Scientist: The target is a DUF222 domain-containing protein from Blastococcus sp. CT_GayMR19, possibly a single domain of it. The site is a mostly helical surface with adjoining loops, and the binder is a 91-residue minibinder.

Target sequence: MPELARAITAGAVRLAAATAAWLRLVAEFDDRGGWHGVGINSCAHWLAWQCGMAPVTTREHVRVARALRGLPEIAAAFGTGRLSYAKVRALTRIAAPDCEAALLEFALSATASQTERFCRAWRRADGPCQMVCVRARGPSLRLVPQLGARCDCDR

Starting binder: MKELKKELKKVITRRNPKGLLWVLMQYYTKFVKNGKLTDEEGEKFLDDIEEAFAKKNRKLMGKLFGKYIPELKKDKEVWDELLDVVYDVMD

Predicted structure:
């Protein structure tokens, strides 16, 4: 029984890492516009046809793929299978570069359900995402320059 | 503990409700890493946080800091500032 449990755990790590590798390909394909064709409206549309996935699923995959390009620490952990896709999907809804390390540490210590619940609570809480996600560094009390256009608190 | 107090003072300065959630999340992360919470206790922690924020219950929020980070009560200056912030931002 311990041998089977280890095999299952190792398999989950490999599946997560494979998903990460696949999403890196999706991000490159999307960036290079490889999906353009007759009757194809988007990368997600192309993926739905070519990979046999529901459109809502492919839209989420493309969103996550794009977000990971700006989140190197989360992407690295995902690539080695330390984070499941479910955790990565949730984290990419709220993560910004300046809060990435703390969110990663949290997600490594939490279940996928707990990660999703926290991210949901974060999105619903009042207040600016940028002021909370950025640690007060530097010599002054100036706010971090506007990154709010990339914070998906209102998605 | 010193790092937590620094983060809390930033929240106090900015008076941002997300800052309270951020401090609790960081403490939860450290608590779980030290093996001090079971999975059930972790779920209760998140239930309490969601209730306090959803209902804007500042008494519950104050109780959560006292329950989960009791060391804060030992520093009266920090504790009083925390309660003032909770009172102001959770109205």
């Amino acid at each position: 029984m311990p041998e089977l449990a280890r095999a299952i755990t190792a398999g989950a790590v490999r599946l997560a890492a494979a998903t990460a590798a696949w999403l890196r390909l999706v991000a490159e394909f999307d960036d290079r516009g490889g999906w353009h064709g007759v009757g194809i409206n988007s990368c997600a549309h192309w993926l739905a046809w070519q990979c046999g996935m529901a459109p809502v699923t492919t839209r989420e995959h493309v969103r996550v793929a794009r977000a990971l390009r700006g989140l190197p620490e989360i992407a690295a952990a995902f690539g080695t299978g330390r984070l499941s896709y479910a955790k990565v999907r949730a984290l990419t809804r709220i993560a910004a570069p300046d809060c990435e390390a703390a969110l990663l540490e949290f997600a490594l210590s939490a279940t996928a359900s707990q990660t999703e619940r926290f991210c949901r609570a974060w999105r619903r809480a009042d207040g600016p995402c940028q002021m909370v996600c950025v640690r007060a560094r530097g010599p002054s009390l100036r706010l971090v320059p506007q990154l709010g256009a990339r914070c998906d608190c209102d998605r | 503990m010193k790092e937590l107090k620094k983060e809390l003072k930033k929240v106090i300065t900015r008076r941002n409700p997300k800052g309270l959630l951020w401090v609790l999340m960081q403490y939860y992360t450290k608590f779980v890493k030290n093996g001090k919470l079971t999975d059930e206790e972790g779920e209760k922690f998140l239930d309490d946080i969601e209730e306090a924020f959803a209902k804007k219950n500042r008494k519950l929020m104050g109780k959560l800091f006292g329950k989960y980070i009791p060391e804060l009560k030992k520093d009266k200056e920090v504790w009083d500032e925390l309660l003032d912030v909770v009172y102001d931002v959770m109205d």

Colleague: Every structure and binding effect here is inferred by computation, and none is measured. The starting binder has no reliable predicted placement on the target. We compare each mutant with the best design so far, the reference.

Scientist: What happens to affinity when K10V, K18F and E50Y enter the binder's first, second and third helices, respectively?

Colleague: Predicted affinity falls. Charged side chains give way to hydrophobic or aromatic ones, but neither version docks convincingly, so contacts cannot explain it.

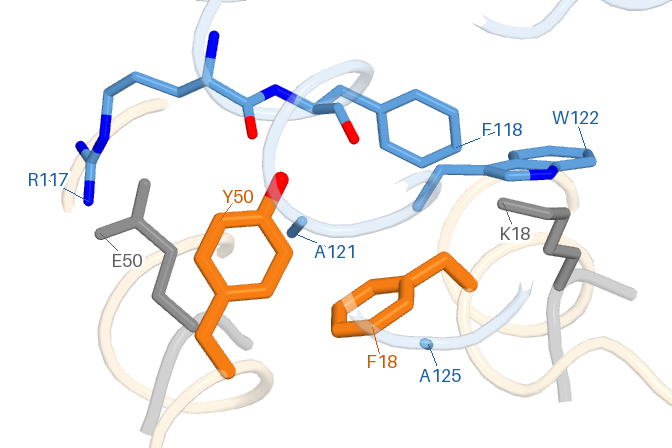
K18F and E50Y near target Arg117, Phe118 and Trp122, with the old binder laid onto the new pose, old side chains gray, new ones orange and target residues blue. Throughout, dashed lines are the polar contacts of just the one model drawn; the description keeps to bonds found in a majority of the models.

Scientist: Would you expect N16D in a binder loop, with G19R and V32I in helix 2, to destabilise the complex?

Colleague: Yes, it is likely destabilised. The mutations add charges and side-chain bulk, and the binder's placement remains too uncertain to suggest a cause.

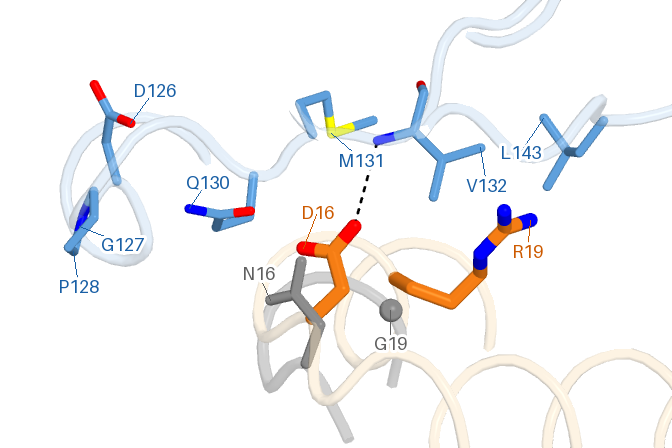
N16D and G19R beside target Asp126, Pro128 and Met131.

Scientist: How does E43D, in helix 3, change affinity?

Colleague: It probably raises it greatly, and this mutant becomes the reference. The binder now has a defined pose, in which its Asp43 hydrogen-bonds to target Gln114 and forms a salt bridge with target Arg117. Aspartate keeps glutamate's charge but is one methylene shorter, so it may position the carboxylate better while giving up less flexibility.

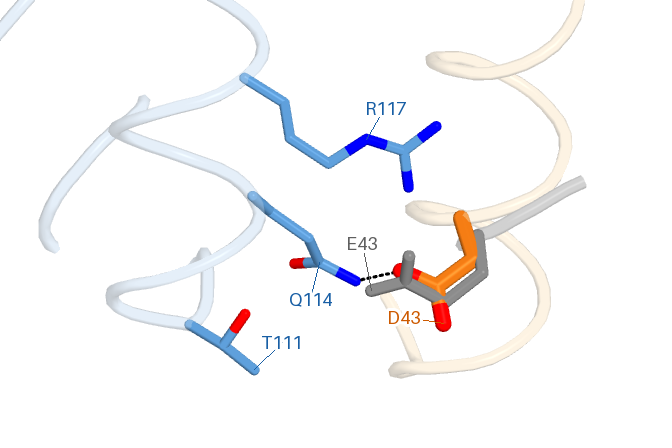
E43D with target Thr111, Gln114 and Arg117.

Scientist: Is it true that E7M, in helix 1, would impair recognition of the target?

Colleague: True, recognition is predicted to suffer. Neither glutamate nor methionine keeps a target contact here. Losing a charge might affect the binder's own helix, but the interface gives no explanation.

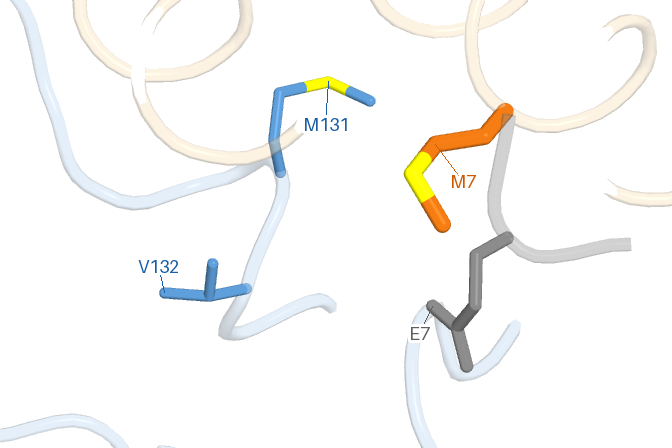
E7M with target Met131 and Val132.

Scientist: Can you tell me whether E7K, P17F and D43E together improve affinity?

Colleague: No, predicted affinity drops sharply, and the defined pose is lost. In the reference, binder Pro17 in helix 2 rests against target Asp126, while binder Asp43 engages target Gln114 and Arg117. Undoing E43D is a plausible cause, though the bulky phenylalanine or the charge reversal at position 7 could contribute.

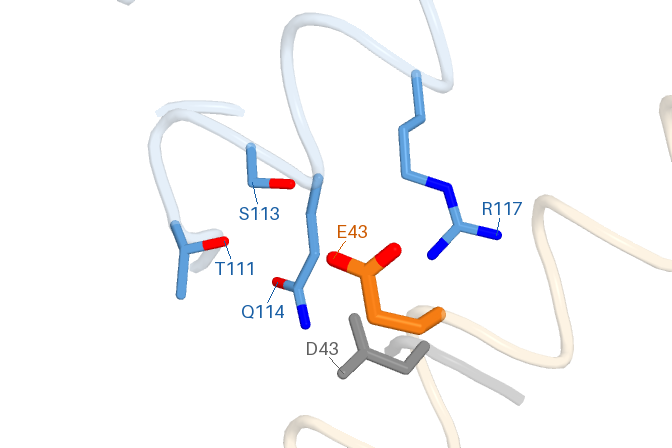
D43E near target Gln114 and Arg117, with the mutant laid onto the earlier design's pose.

Scientist: What happens to affinity with R14M in helix 1, plus L46I and E50Q in helix 3?

Colleague: It is predicted to fall. Binder Arg14 only grazes target Met131, whereas methionine packs against both Gln130 and Met131. Binder Ile46 keeps leucine's partners, target Gln114, Arg117 and Phe118. Binder Gln50 still lies against Arg117, but a hydrogen bond replaces glutamate's salt bridge. That lost charge pairing may outweigh the added packing, although the effects cannot be separated.

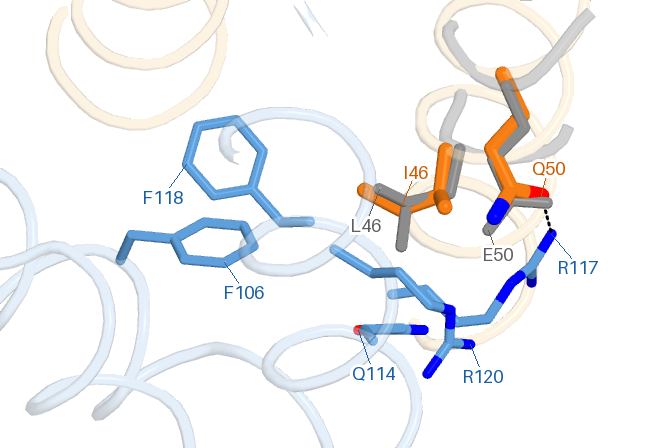
L46I and E50Q among target Gln114, Arg117, Phe118 and Arg120.

Scientist: Would you expect L37V, in a binder loop, to destabilise the complex?

Colleague: Yes, that is likely. Neither residue has a lasting target contact, yet binder Trp22 loses its packing against target Leu103. The shorter, beta-branched valine may alter how the loop supports helix 2.

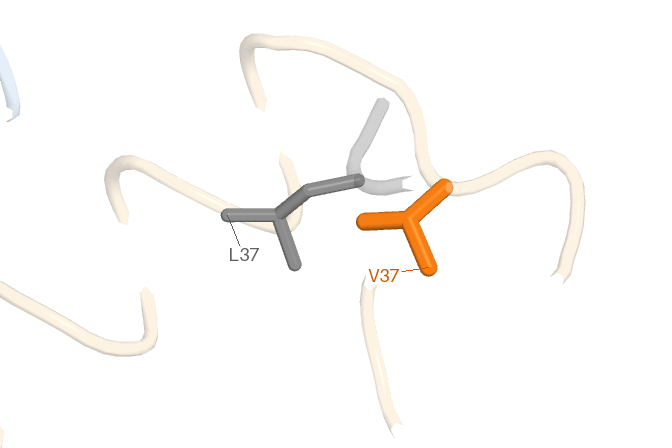
L37V with the old binder laid onto the new pose and no target residue close enough to draw.

Scientist: How do Y28F in helix 2, and G42A and K44E in helix 3, change affinity?

Colleague: They probably raise it, and all three join E43D in the reference. Binder Tyr28 has no persistent target contact, but phenylalanine, lacking the hydroxyl, packs against target Phe106. Binder Lys33 also gains contact with target Glu105. Binder position 42 still just brushes target Gln114, and position 44 stays off the interface. Aromatic packing and alanine's preference for helices could both help, but no mutation is isolated.

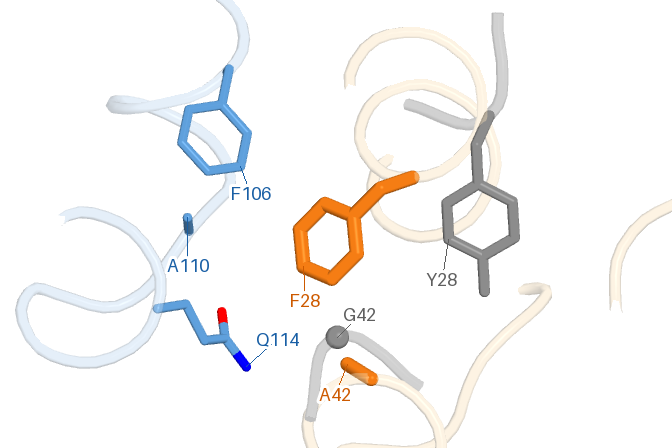
Y28F and G42A with target Phe106, Ala110 and Gln114.

Scientist: Would V86I, in helix 6, impair recognition?

Colleague: Yes, modelled recognition is impaired. Isoleucine adds a little bulk, but neither side chain holds a target contact, so the reason is unclear.

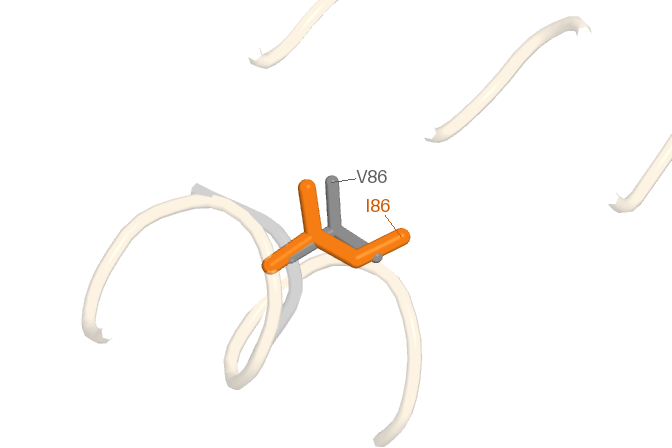
V86I, with no target residue close enough to draw.

Scientist: Do D43E, L46Y and K56A improve affinity?

Colleague: No, expected affinity drops steeply, with no dependable docking left. In the reference, binder Asp43 hydrogen-bonds to target Gln114, binder Leu46 nestles against target Gln114, Arg117 and Phe118, and binder Lys56, in a loop, forms a salt bridge with target Asp126. A longer acid, a bulkier ring and a missing positive charge could each disturb this arrangement.

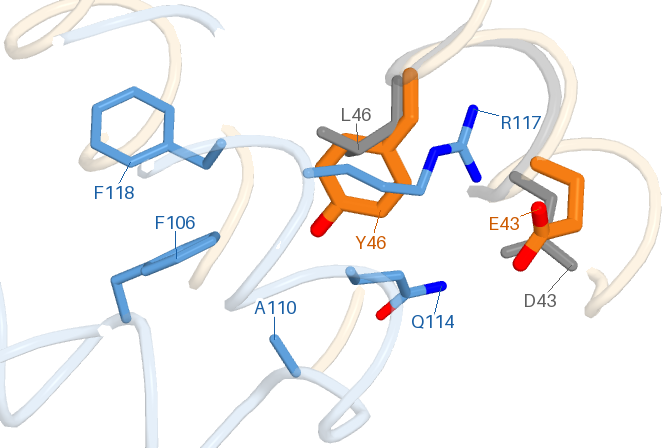
L46Y and D43E near target Gln114, Arg117 and Phe118, with the mutant laid onto the earlier design's pose.

Scientist: What happens to affinity when L21W, T29R and F53Y are introduced?

Colleague: Computed affinity falls a long way, and the placement becomes uncertain. In the reference's helix 2, Leu21 sits against target Phe118, Ala121 and Trp122, and Thr29 against target Glu105 and Phe106. In its helix 3, Phe53 meets target Ala125. Every replacement is larger and adds polar groups, so crowding of a largely hydrophobic surface is a reasonable inference.

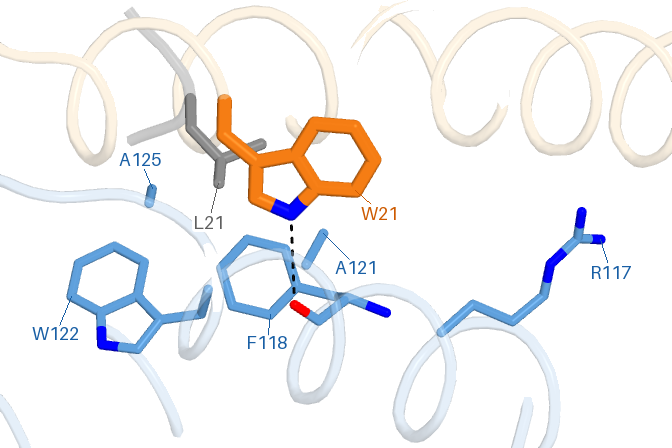
L21W among target Phe118, Ala121 and Trp122.

Scientist: Would you expect K18I, D43S and D47S to destabilise the complex?

Colleague: Yes, likely severely. Binder Lys18 hydrogen-bonds to the target backbone at Trp122, Ala125 and Asp126; isoleucine only packs against them. The serines in helix 3 barely reach their partners, giving up binder Asp43's hydrogen bond to target Gln114 and binder Asp47's salt bridge with target Arg117. The pose shifts, and binder Asn16, Pro17 and Trp22 lose contacts, although binder Met25 picks up target Leu103. Losing polar anchors on both helices may explain it.

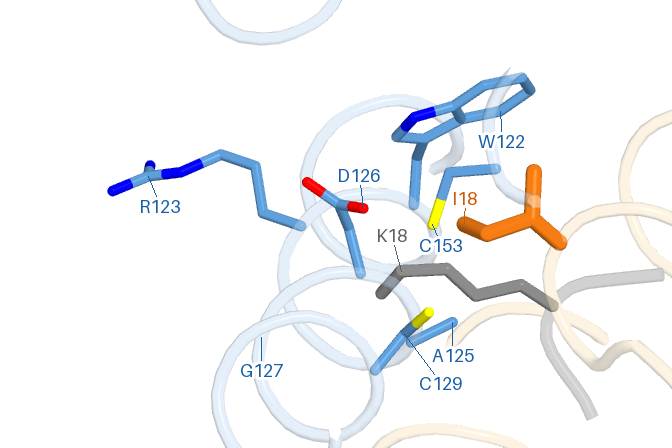
K18I beside target Trp122, Ala125 and Asp126.

Scientist: How does W22F, in helix 2, change affinity?

Colleague: It probably leaves it about the same, so the reference keeps Trp22. The smaller ring retains packing against target Cys99, Ala102, Trp122 and Val132 but loses Leu103, which binder Met25 now touches, perhaps compensating. Binder Lys18 also loses its hydrogen bond to the backbone of target Ala125, with no clear net cost.

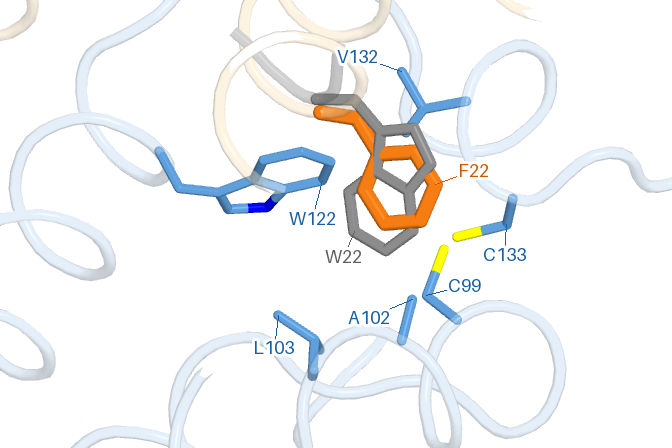
W22F among target Cys99, Ala102, Leu103, Trp122 and Val132.

Scientist: True or false: R14M, N16D and A42K would impair recognition?

Colleague: True, predicted recognition is greatly impaired. Binder Arg14 hydrogen-bonds to the backbone of target Met131 in this reference, while methionine only packs there and against Gln130. Binder Asn16 bonds to the backbone of target Pro128, but aspartate bonds to Met131's backbone instead and touches Gln130. Binder Lys42 packs against target Gln114, which alanine only skims, yet binder Pro17, Lys18 and Leu21 lose contacts. Aspartate lacks asparagine's donor amide, which might rearrange the loop, though that effect is not isolated.

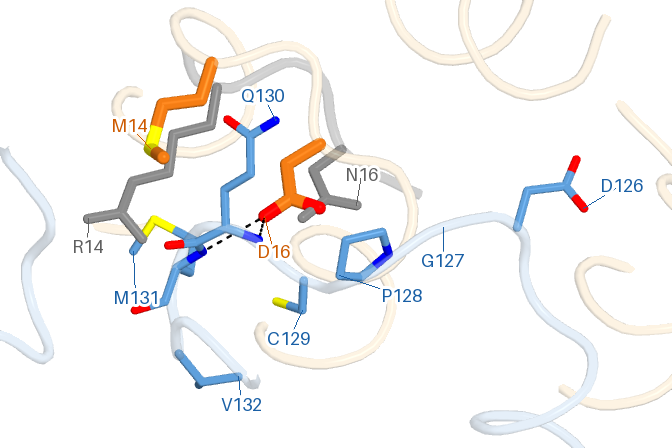
N16D and R14M near target Pro128, Gln130 and Met131.

Scientist: Can you tell me whether D47N improves affinity?

Colleague: Yes, predicted affinity improves, and the reference takes on D47N. Binder position 47 trades its salt bridge with target Arg117 for a hydrogen bond, while binder Glu50 gains a salt bridge with target Arg124. A neutral amide between binder Asp43 and Glu50 may ease repulsion among the acids while still holding Arg117.

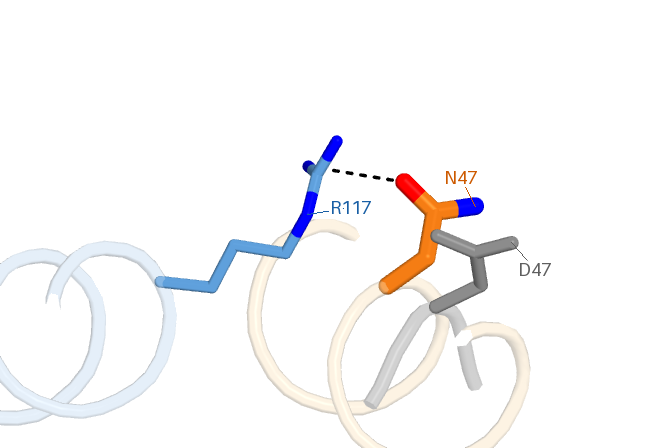
D47N with target Arg117.

Scientist: What happens to affinity with K18A?

Colleague: Modelled affinity falls sharply. Binder Lys18 lies along target Trp122, Ala125, Gly127, Cys129 and Cys153 and hydrogen-bonds to the target backbone. Alanine loses those bonds and only touches Trp122 and Asp126. The binder shifts, and its Asn16, Pro17 and Trp22 lose contacts, although its Asp43 regains a salt bridge with target Arg117. Lysine's long chain and terminal amine seem to anchor this end of the interface.

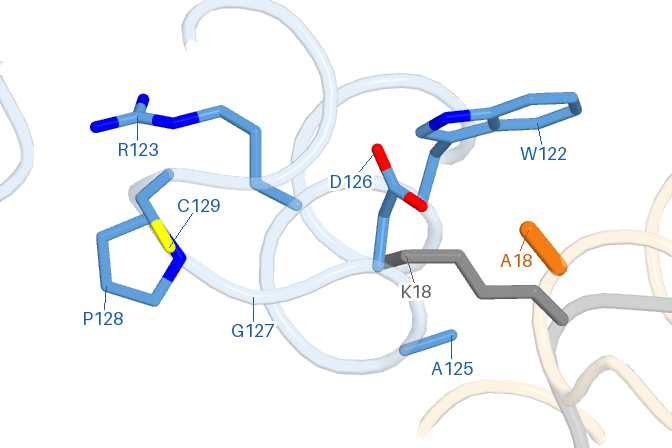
K18A beside target Trp122, Ala125, Asp126 and Cys129.

Scientist: Would you expect F28L to destabilise the complex?

Colleague: Yes, it is likely greatly destabilised. Binder Phe28 rests on target Phe106 and Ala110, and with leucine no trustworthy pose remains. Hydrophobicity alone seems insufficient, and tyrosine makes no lasting contact here, which suggests a need for a flat, nonpolar ring.

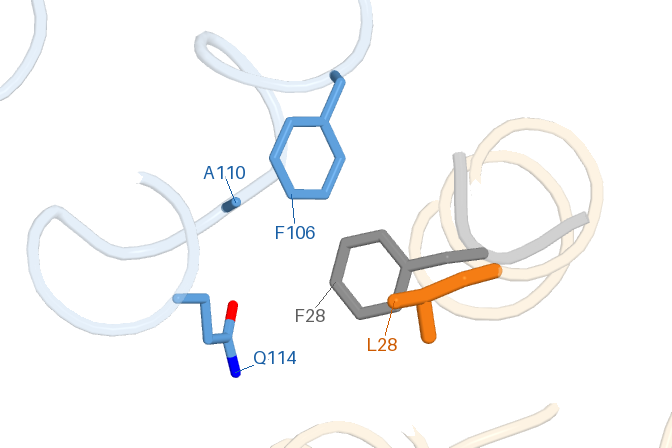
F28L near target Phe106, Ala110 and Gln114.

Scientist: Which design is best overall?

Colleague: The one carrying Y28F, G42A, E43D, K44E and D47N. It is predicted to bind far better than the start, with a confidently modelled interface.

Final binder: MKELKKELKKVITRRNPKGLLWVLMQYFTKFVKNGKLTDEEADEFLNDIEEAFAKKNRKLMGKLFGKYIPELKKDKEVWDELLDVVYDVMD

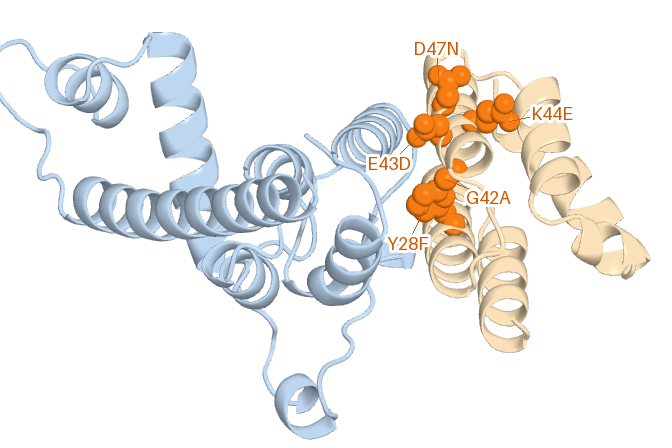
The whole final complex, target pale blue and binder pale orange, with side chains that differ from the start as orange spheres.

Scientist: What does this target want from a binder?

Colleague: The predictions favor a hydrophobic face on binder helix 2, where Leu21, Trp22, Met25 and Phe28 cover the target surface around Ala102, Phe106, Phe118 and Trp122. Position 22 also accepts phenylalanine. At that helix's start, they favor Lys18 and the neighbouring loop's Asn16 for hydrogen bonds to the target backbone.

On binder helix 3, they favor a short acid at 43 for target Gln114, a neutral amide at 47 for target Arg117, and glutamate at 50 for target Arg117, Arg120 and Arg124, with binder Leu46 and Phe53 supplying packing. Binder Lys33 and Lys56 pair with target Glu105 and Asp126, respectively.

They argue most directly against alanine at 18, leucine at 28 and glutamate at 43. Bulkier residues at 21, 29, 46 and 53 look risky, though that evidence comes only from combined mutations. Even away from the interface, E7M, L37V and V86I each lower predicted affinity.